# Reshaping a nanobody against a FeoA protein

The target was a FeoA family protein from Sporomusaceae, a family associated with bacterial ferrous iron uptake. The site took in the end of a helix, adjoining loops and nearby strands.

Target sequence: MNKPLSQLVPGQAGKVSKITGNSAIQRRMVNMGLAVGTKVEVQKYAPLGDPIEIKLKGFNLSLRKAEAALIVADIAADTDNRRAG

Starting nanobody: QVQLQESGGGLVQPGGSLRLSCAASGSNFALSLVGWYRQAPGKQREPVAISLASGKGLYAEPVKGRFTISRDNAQNKVYLQMNSLKPEDTAVYYCWLEDVGTLTESWGQGTQVTVSS

Here is the predicted structure of the unmutated complex.
Amino acid sequence: MNKPLSQLVPGQAGKVSKITGNSAIQRRMVNMGLAVGTKVEVQKYAPLGDPIEIKLKGFNLSLRKAEAALIVADIAADTDNRRAG
Amino acid sequence: QVQLQESGGGLVQPGGSLRLSCAASGSNFALSLVGWYRQAPGKQREPVAISLASGKGLYAEPVKGRFTISRDNAQNKVYLQMNSLKPEDTAVYYCWLEDVGTLTESWGQGTQVTVSS
């Protein structure tokens, strides 16, 4: 299942499957470490729902909700299973 | 093939400072995440700091405010300035790099940091 990061709840994890937007936006997201294939986990939302804190490579990174909306992740329902796609 | 070589480790008293360096070769350094992880005896390797390709630094909570990561894309080097060192910072510090296009990780051999009176 593919969802924008902005639609994940805290504790949900996924693998970046797509970055939407023009080439400048895509380069910016990649430079922040959010390339296609990267594992991410949503940690928490700030009290007003923006920004969103995610876990990346063992570190916390804050994203604006509008930024997180551009990053589509494939949600692993069971990370212990190895499934064909 | 990416190779990473750390330097700058050593023995220092509590409250002291050290600066770690890591030289990278064979990498697309400017388009890589680069950083530092550490492993103390009997513990799992844990994150310390990384520099995003944008140049933004991210830090683990135990080191925030004391450690500063920086990168030099012209020389293919990443640095970790470690201030206000504590005995709990004692560990082998590993340089880490990930090419963001291929997601290929590389690790250095490690440099020992010992904080002891």

Residues are numbered sequentially along each chain, without an antibody scheme. On the target, the site spanned Val30 to Thr38 and Leu56 to Ser62. Each step altered the nanobody and was compared with the baseline, the best design up to then. All structures and binding changes here were computed, not measured.

## Lys56→Ile/Leu103→Asn

This pair was strongly disfavored by the calculation, and no reliable complex emerged. In the baseline, Lys56 in CDR2 grazed target Leu61, and Leu103 in CDR3 rested on target Gly37. Polar asparagine may have covered that glycine poorly, though either substitution could have been responsible.

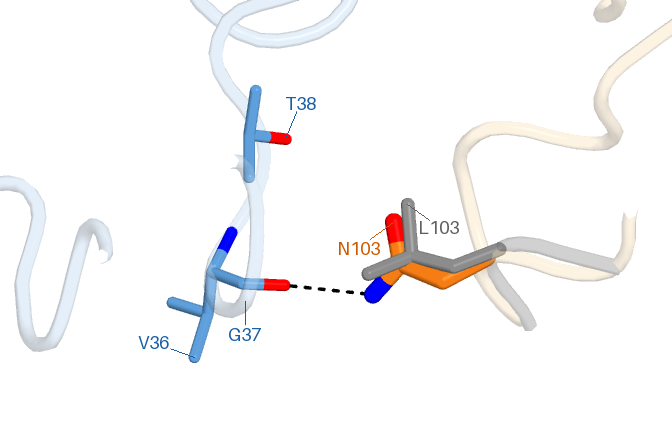
Leu103→Asn beside target Val36, Gly37 and Thr38, with the old side chain gray, the new one orange and the target blue. Each close-up shows one of several predicted models, with close polar atoms joined by dashes; the text goes by what most predictions agree on, which may be fewer bonds.

## Leu58→Tyr/Leu103→Tyr

The double tyrosine ranked far lower, again without a trustworthy pose. Leu58 in CDR2 had nestled against target Phe59 and Leu61. Aromatic rings may have been too bulky there or over target Gly37.

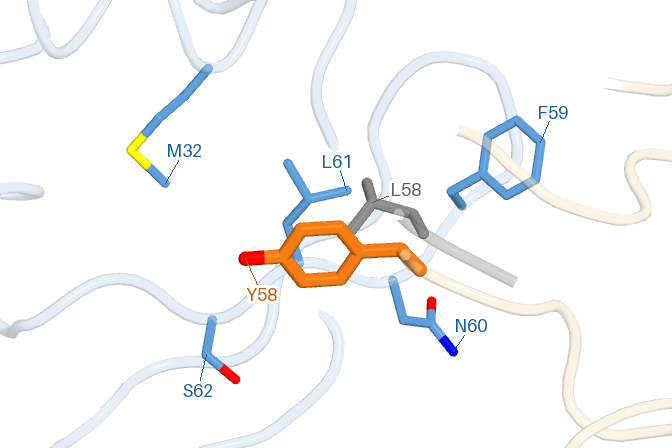
Leu58→Tyr near target Met32, Phe59 and Leu61.

## Leu52→Met/Ser54→Gly

Computed binding went down with these CDR2 substitutions. Methionine touched target Met32, as leucine had. Glycine preserved the backbone hydrogen bond to target Asn31 but lost serine's packing there, and may have loosened the loop.

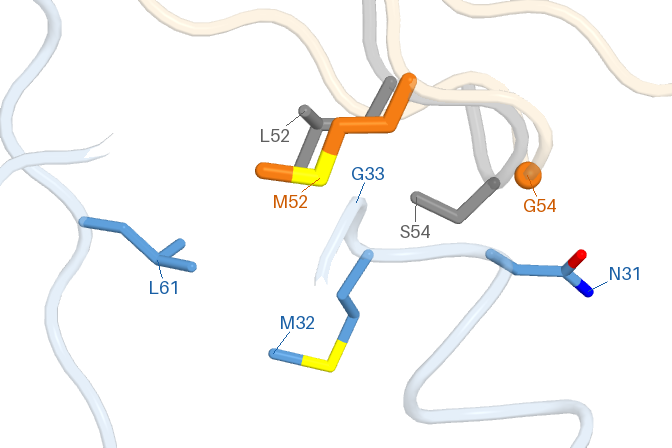
Leu52→Met/Ser54→Gly beside target Asn31 and Met32.

## Ile50→Val/Leu58→Ile

These conservative substitutions were predicted to diminish binding sharply, and the pose became uncertain. Both original CDR2 residues had leaned on target Phe59. Shortening one and moving the other's branch point may have spoiled the fit around that ring.

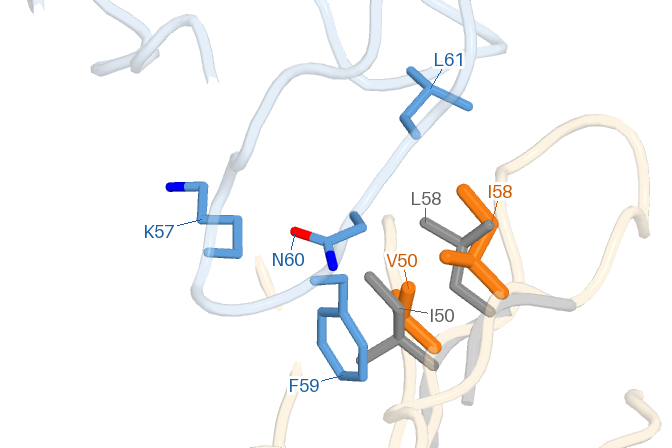
Ile50→Val/Leu58→Ile around target Phe59 and Leu61.

## Leu33→Ile

Isoleucine ranked higher and entered the baseline. In CDR1, leucine had touched target Gly33 and Lys57, while isoleucine retained only Lys57. The contacts did not explain the gain, although branching near the backbone may have steadied the nanobody locally.

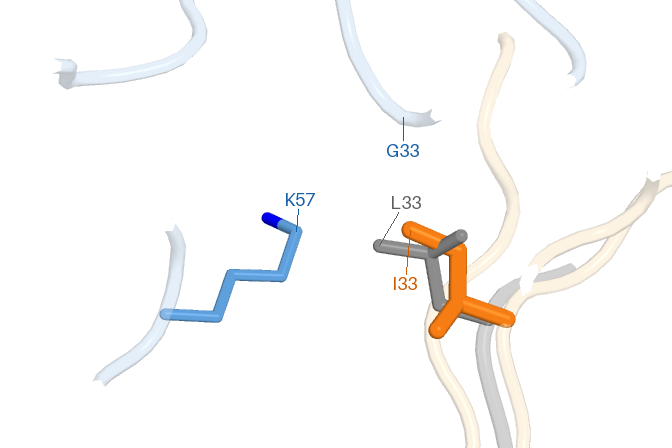
Leu33→Ile beside target Gly33 and Lys57.

## Ala53→Pro/Lys56→Arg

The calculation favored this CDR2 pair, and both were carried forward. Proline, lacking an amide hydrogen, gave up alanine's backbone hydrogen bond to target Asn31 but stayed against that residue. Arginine only brushed target Leu61 and Ser62, whereas lysine had by then been packing on Leu61.

Meanwhile, nanobody Ser54 gained further hydrogen bonding to the Asn31 backbone, and nanobody Ile33 and Val100 reached target Gly33. Proline may have stiffened the loop helpfully, but its contribution was not isolated.

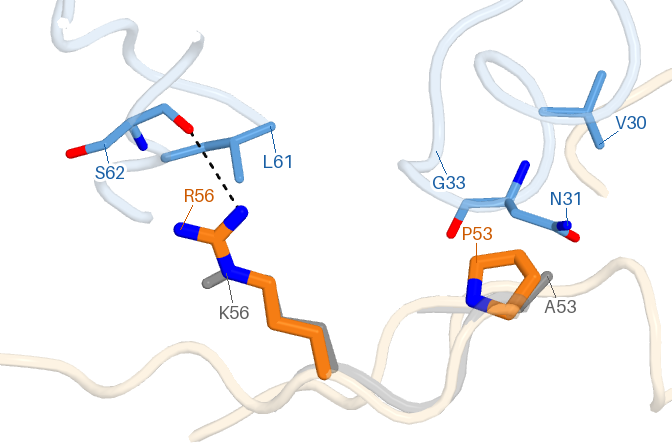
Ala53→Pro/Lys56→Arg near target Asn31, Gly33, Leu61 and Ser62.

## Leu58→Arg/Tyr59→Trp

Here computed binding fell steeply. Arginine kept leucine's contact with target Phe59 and hydrogen-bonded to the backbone of target Asn60, but left target Leu61. Tryptophan, like tyrosine, only skimmed Phe59. Placing a charge on this hydrophobic patch plausibly cost more than the bond repaid.

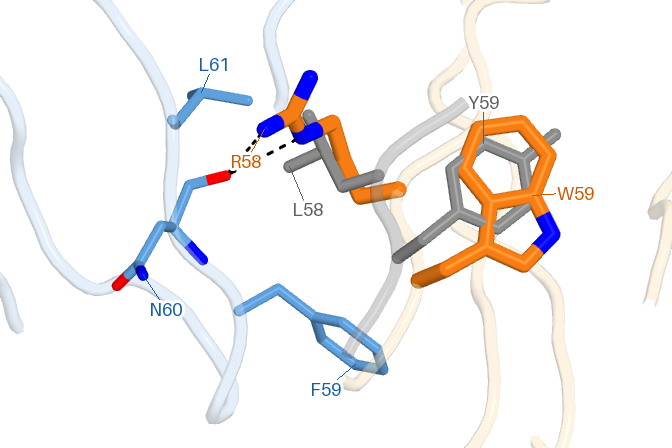
Leu58→Arg/Tyr59→Trp beside target Phe59, Asn60 and Leu61.

## Ile33→Phe/Ile50→Met

This combination ranked far below the baseline. Both residues kept their partners, with phenylalanine also reaching target Leu56 and methionine target Lys57. However, nanobody Ser54 lost its added bond to target Asn31, suggesting that the larger side chains shifted the fit.

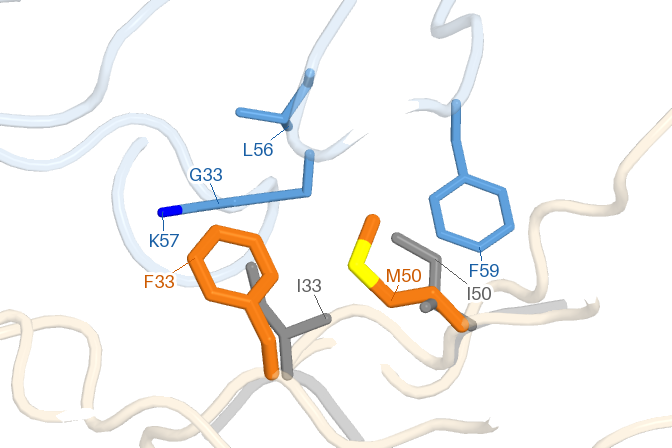
Ile33→Phe/Ile50→Met among target Gly33, Leu56, Lys57 and Phe59.

## Ile50→Val/Pro53→Gln

A large drop in binding was predicted, with no dependable structure to inspect. Ile50 had contacted target Phe59, and Pro53 target Asn31. Valine's second poor showing cast suspicion on shortening position 50, though losing proline's rigidity might also have mattered.

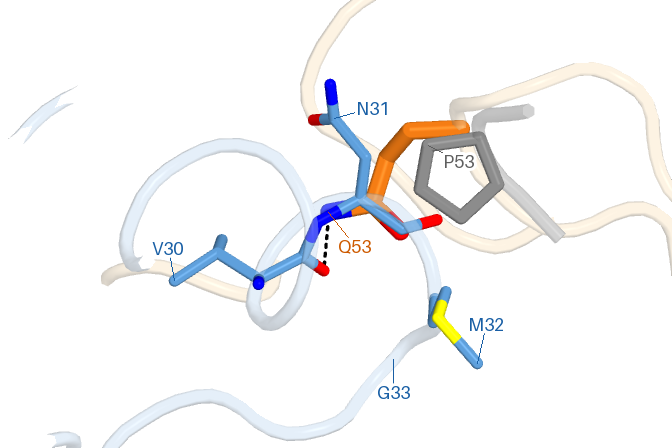
Pro53→Gln near target Val30, Asn31 and Met32.

## Leu52→Ile/Arg56→Met

Computed binding held roughly level, and the baseline stayed. Isoleucine took over leucine's contact with target Met32, while methionine grazed target Leu61 but no longer Ser62. Nanobody Ser54 again lost its added bond to target Asn31, so that bond alone seemed not to be decisive.

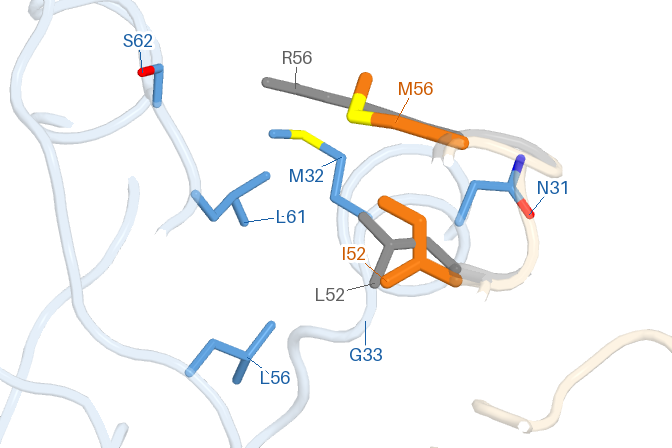
Leu52→Ile/Arg56→Met near target Met32, Leu61 and Ser62.

## Ser54→Gly/Leu58→Tyr

The calculation heavily disfavored this pairing. Glycine retained only the backbone-to-backbone bond with target Asn31. Tyrosine touched target Phe59 and Leu61, as leucine had, and nanobody Pro53 gained target Val30. Both substitutions had appeared in lower-ranked designs, so the blame could not be divided.

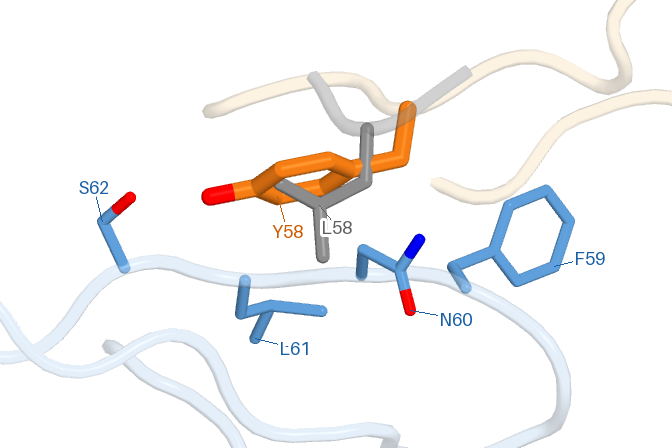
Leu58→Tyr beside target Phe59, Asn60 and Leu61.

## Leu52→Phe

On its own, this substitution was predicted to diminish binding greatly. The ring extended beyond target Met32 to Gly33 and Leu56, while nanobody Ser54 lost its hydrogen bonding and packing with target Asn31. Phenylalanine was probably too large for the space, despite touching more of the target.

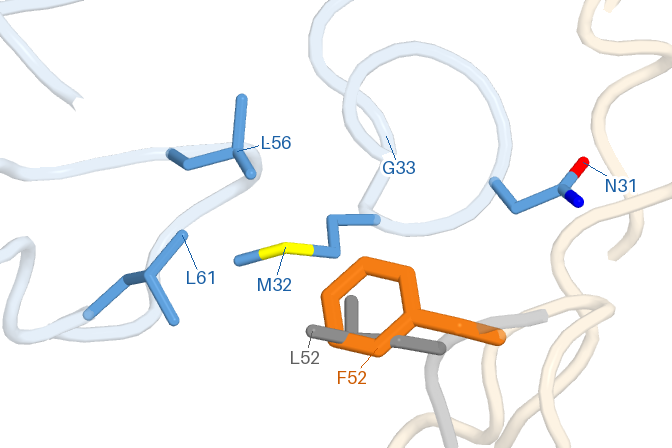
Leu52→Phe among target Asn31, Met32, Gly33 and Leu56.

## Leu58→Ala/Tyr59→Phe

The ranking hardly moved, and neither substitution was kept. Alanine still met target Phe59 and Leu61, and the new phenylalanine remained peripheral, like the tyrosine. Nanobody Leu52 now also reached target Leu61, perhaps compensating for the smaller side chain.

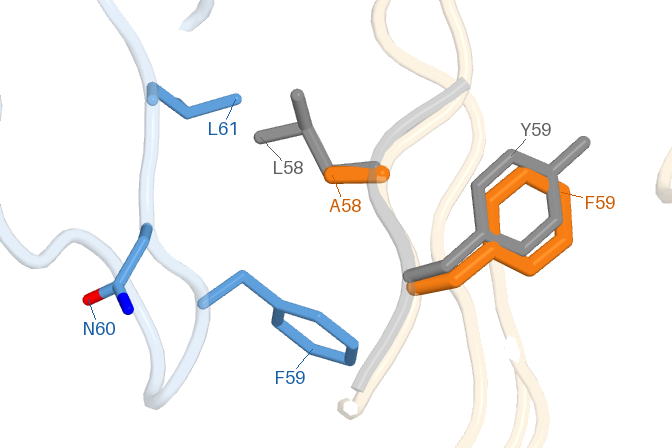
Leu58→Ala/Tyr59→Phe beside target Phe59 and Leu61.

## Leu52→Phe/Arg56→Glu

Computed binding dropped a long way. The ring again spread across target Met32, Gly33 and Leu56, and nanobody Val100 lost Gly33. Glutamate grazed Met32 instead of target Leu61 and Ser62. Ser54 held its contacts this time, which pointed to crowding at position 52 as the shared problem.

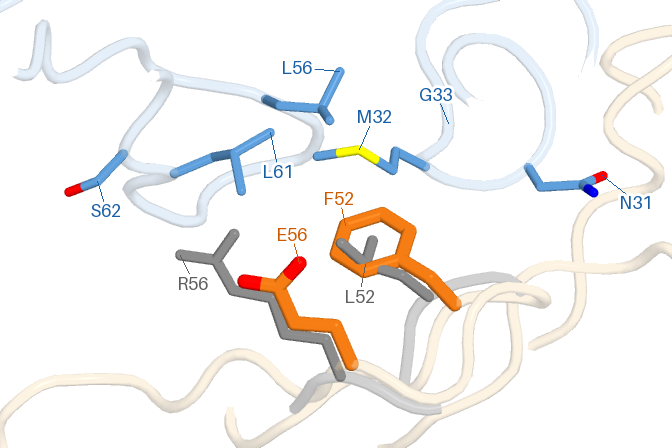
Leu52→Phe/Arg56→Glu near target Met32, Gly33, Leu56 and Leu61.

## Glu98→Tyr

Tyrosine at this CDR3 position ranked lower. It replaced a salt bridge to target Lys57 with packing, and nanobody Ile33 lost touch with that lysine. Nanobody Glu105 formed a substitute bridge, apparently without making up the loss.

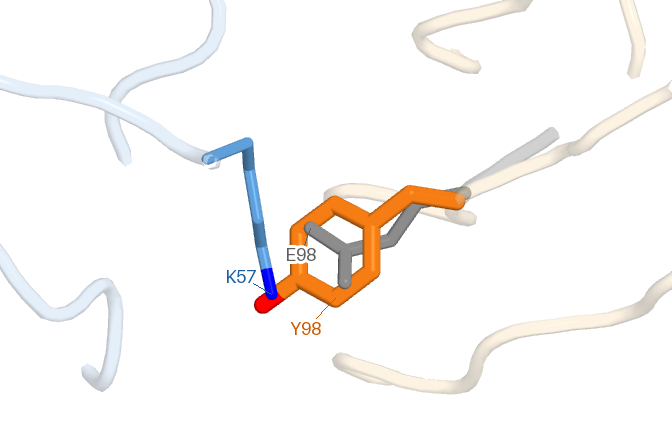
Glu98→Tyr beside target Lys57.

## Leu31→Val

This CDR1 substitution left predicted binding essentially unchanged and was not retained. Leucine had brushed target Asn31, and valine brushed target Val30, as suited a position on the rim.

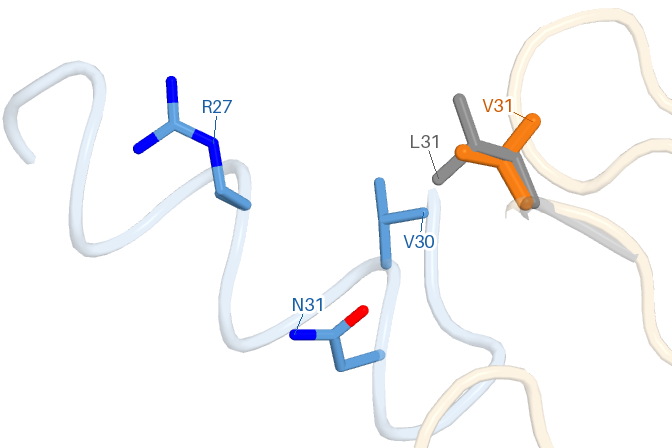
Leu31→Val near target Arg27, Val30 and Asn31.

## Ala30→Arg/Gly101→Leu

These substitutions were predicted to boost binding, and both joined the baseline. Neither alanine nor arginine at CDR1 position 30 held a steady contact. In CDR3, leucine settled against target Val30, where glycine had made no lasting contact. That hydrophobic packing was the likelier source of the gain, though it was not tested alone.

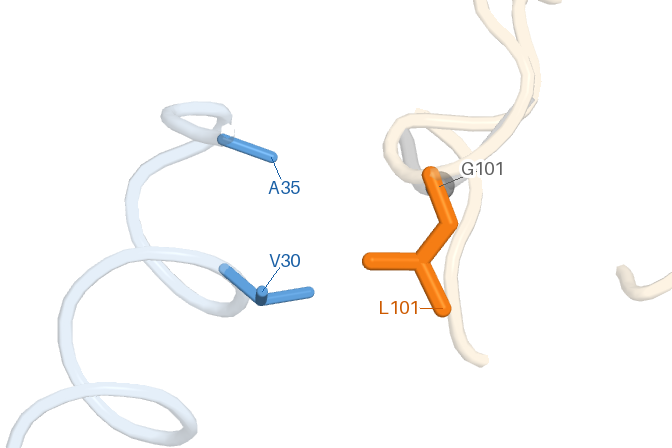
Gly101→Leu near target Val30 and Ala35.

## The resulting design and the target's preferences

The best design carried Ala30→Arg/Leu33→Ile/Ala53→Pro/Lys56→Arg/Gly101→Leu. It ranked far above the start in predicted binding, with a confidently modelled interface.

Final nanobody: QVQLQESGGGLVQPGGSLRLSCAASGSNFRLSIVGWYRQAPGKQREPVAISLPSGRGLYAEPVKGRFTISRDNAQNKVYLQMNSLKPEDTAVYYCWLEDVLTLTESWGQGTQVTVSS

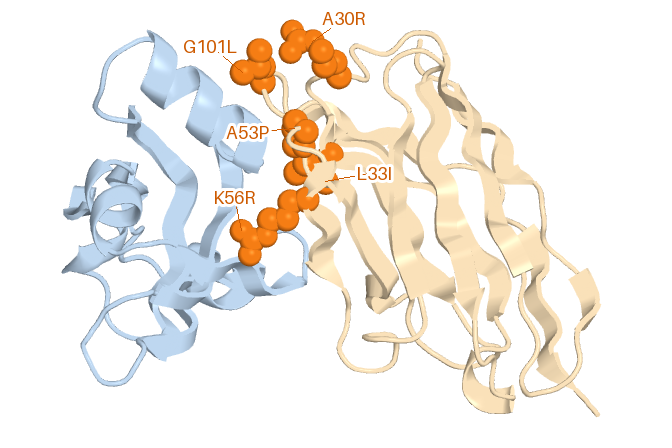
The final complex, with the target pale blue, the nanobody pale orange and side chains that differ from the start as orange spheres.

The predictions favored closely fitted hydrophobic cover for target Phe59, supplied by nanobody Ile50, Leu58 and framework residues Tyr37 and Pro47. Target Lys57 was met by an acid at nanobody position 98, packing from Ile33 and Trp96, and a hydrogen bond from Tyr37 to its backbone.

At the target's helix, the predictions favored leucine or isoleucine at nanobody position 52 against Met32, with Pro53 and a hydrogen-bonding Ser54 against Asn31. In CDR3, aliphatic Val100, Leu101 and Leu103 covered target Val30, Gly33 and Gly37.

The clearest things to avoid, by the calculation, were phenylalanine at nanobody position 52 and tyrosine in place of Glu98. Valine at 50, glycine at 54, and tyrosine or arginine at 58 were also suspect, though seen only in pairs. Extra bulk was favored in a design that added contact at the rim, and generally disfavored where the interface was already filled.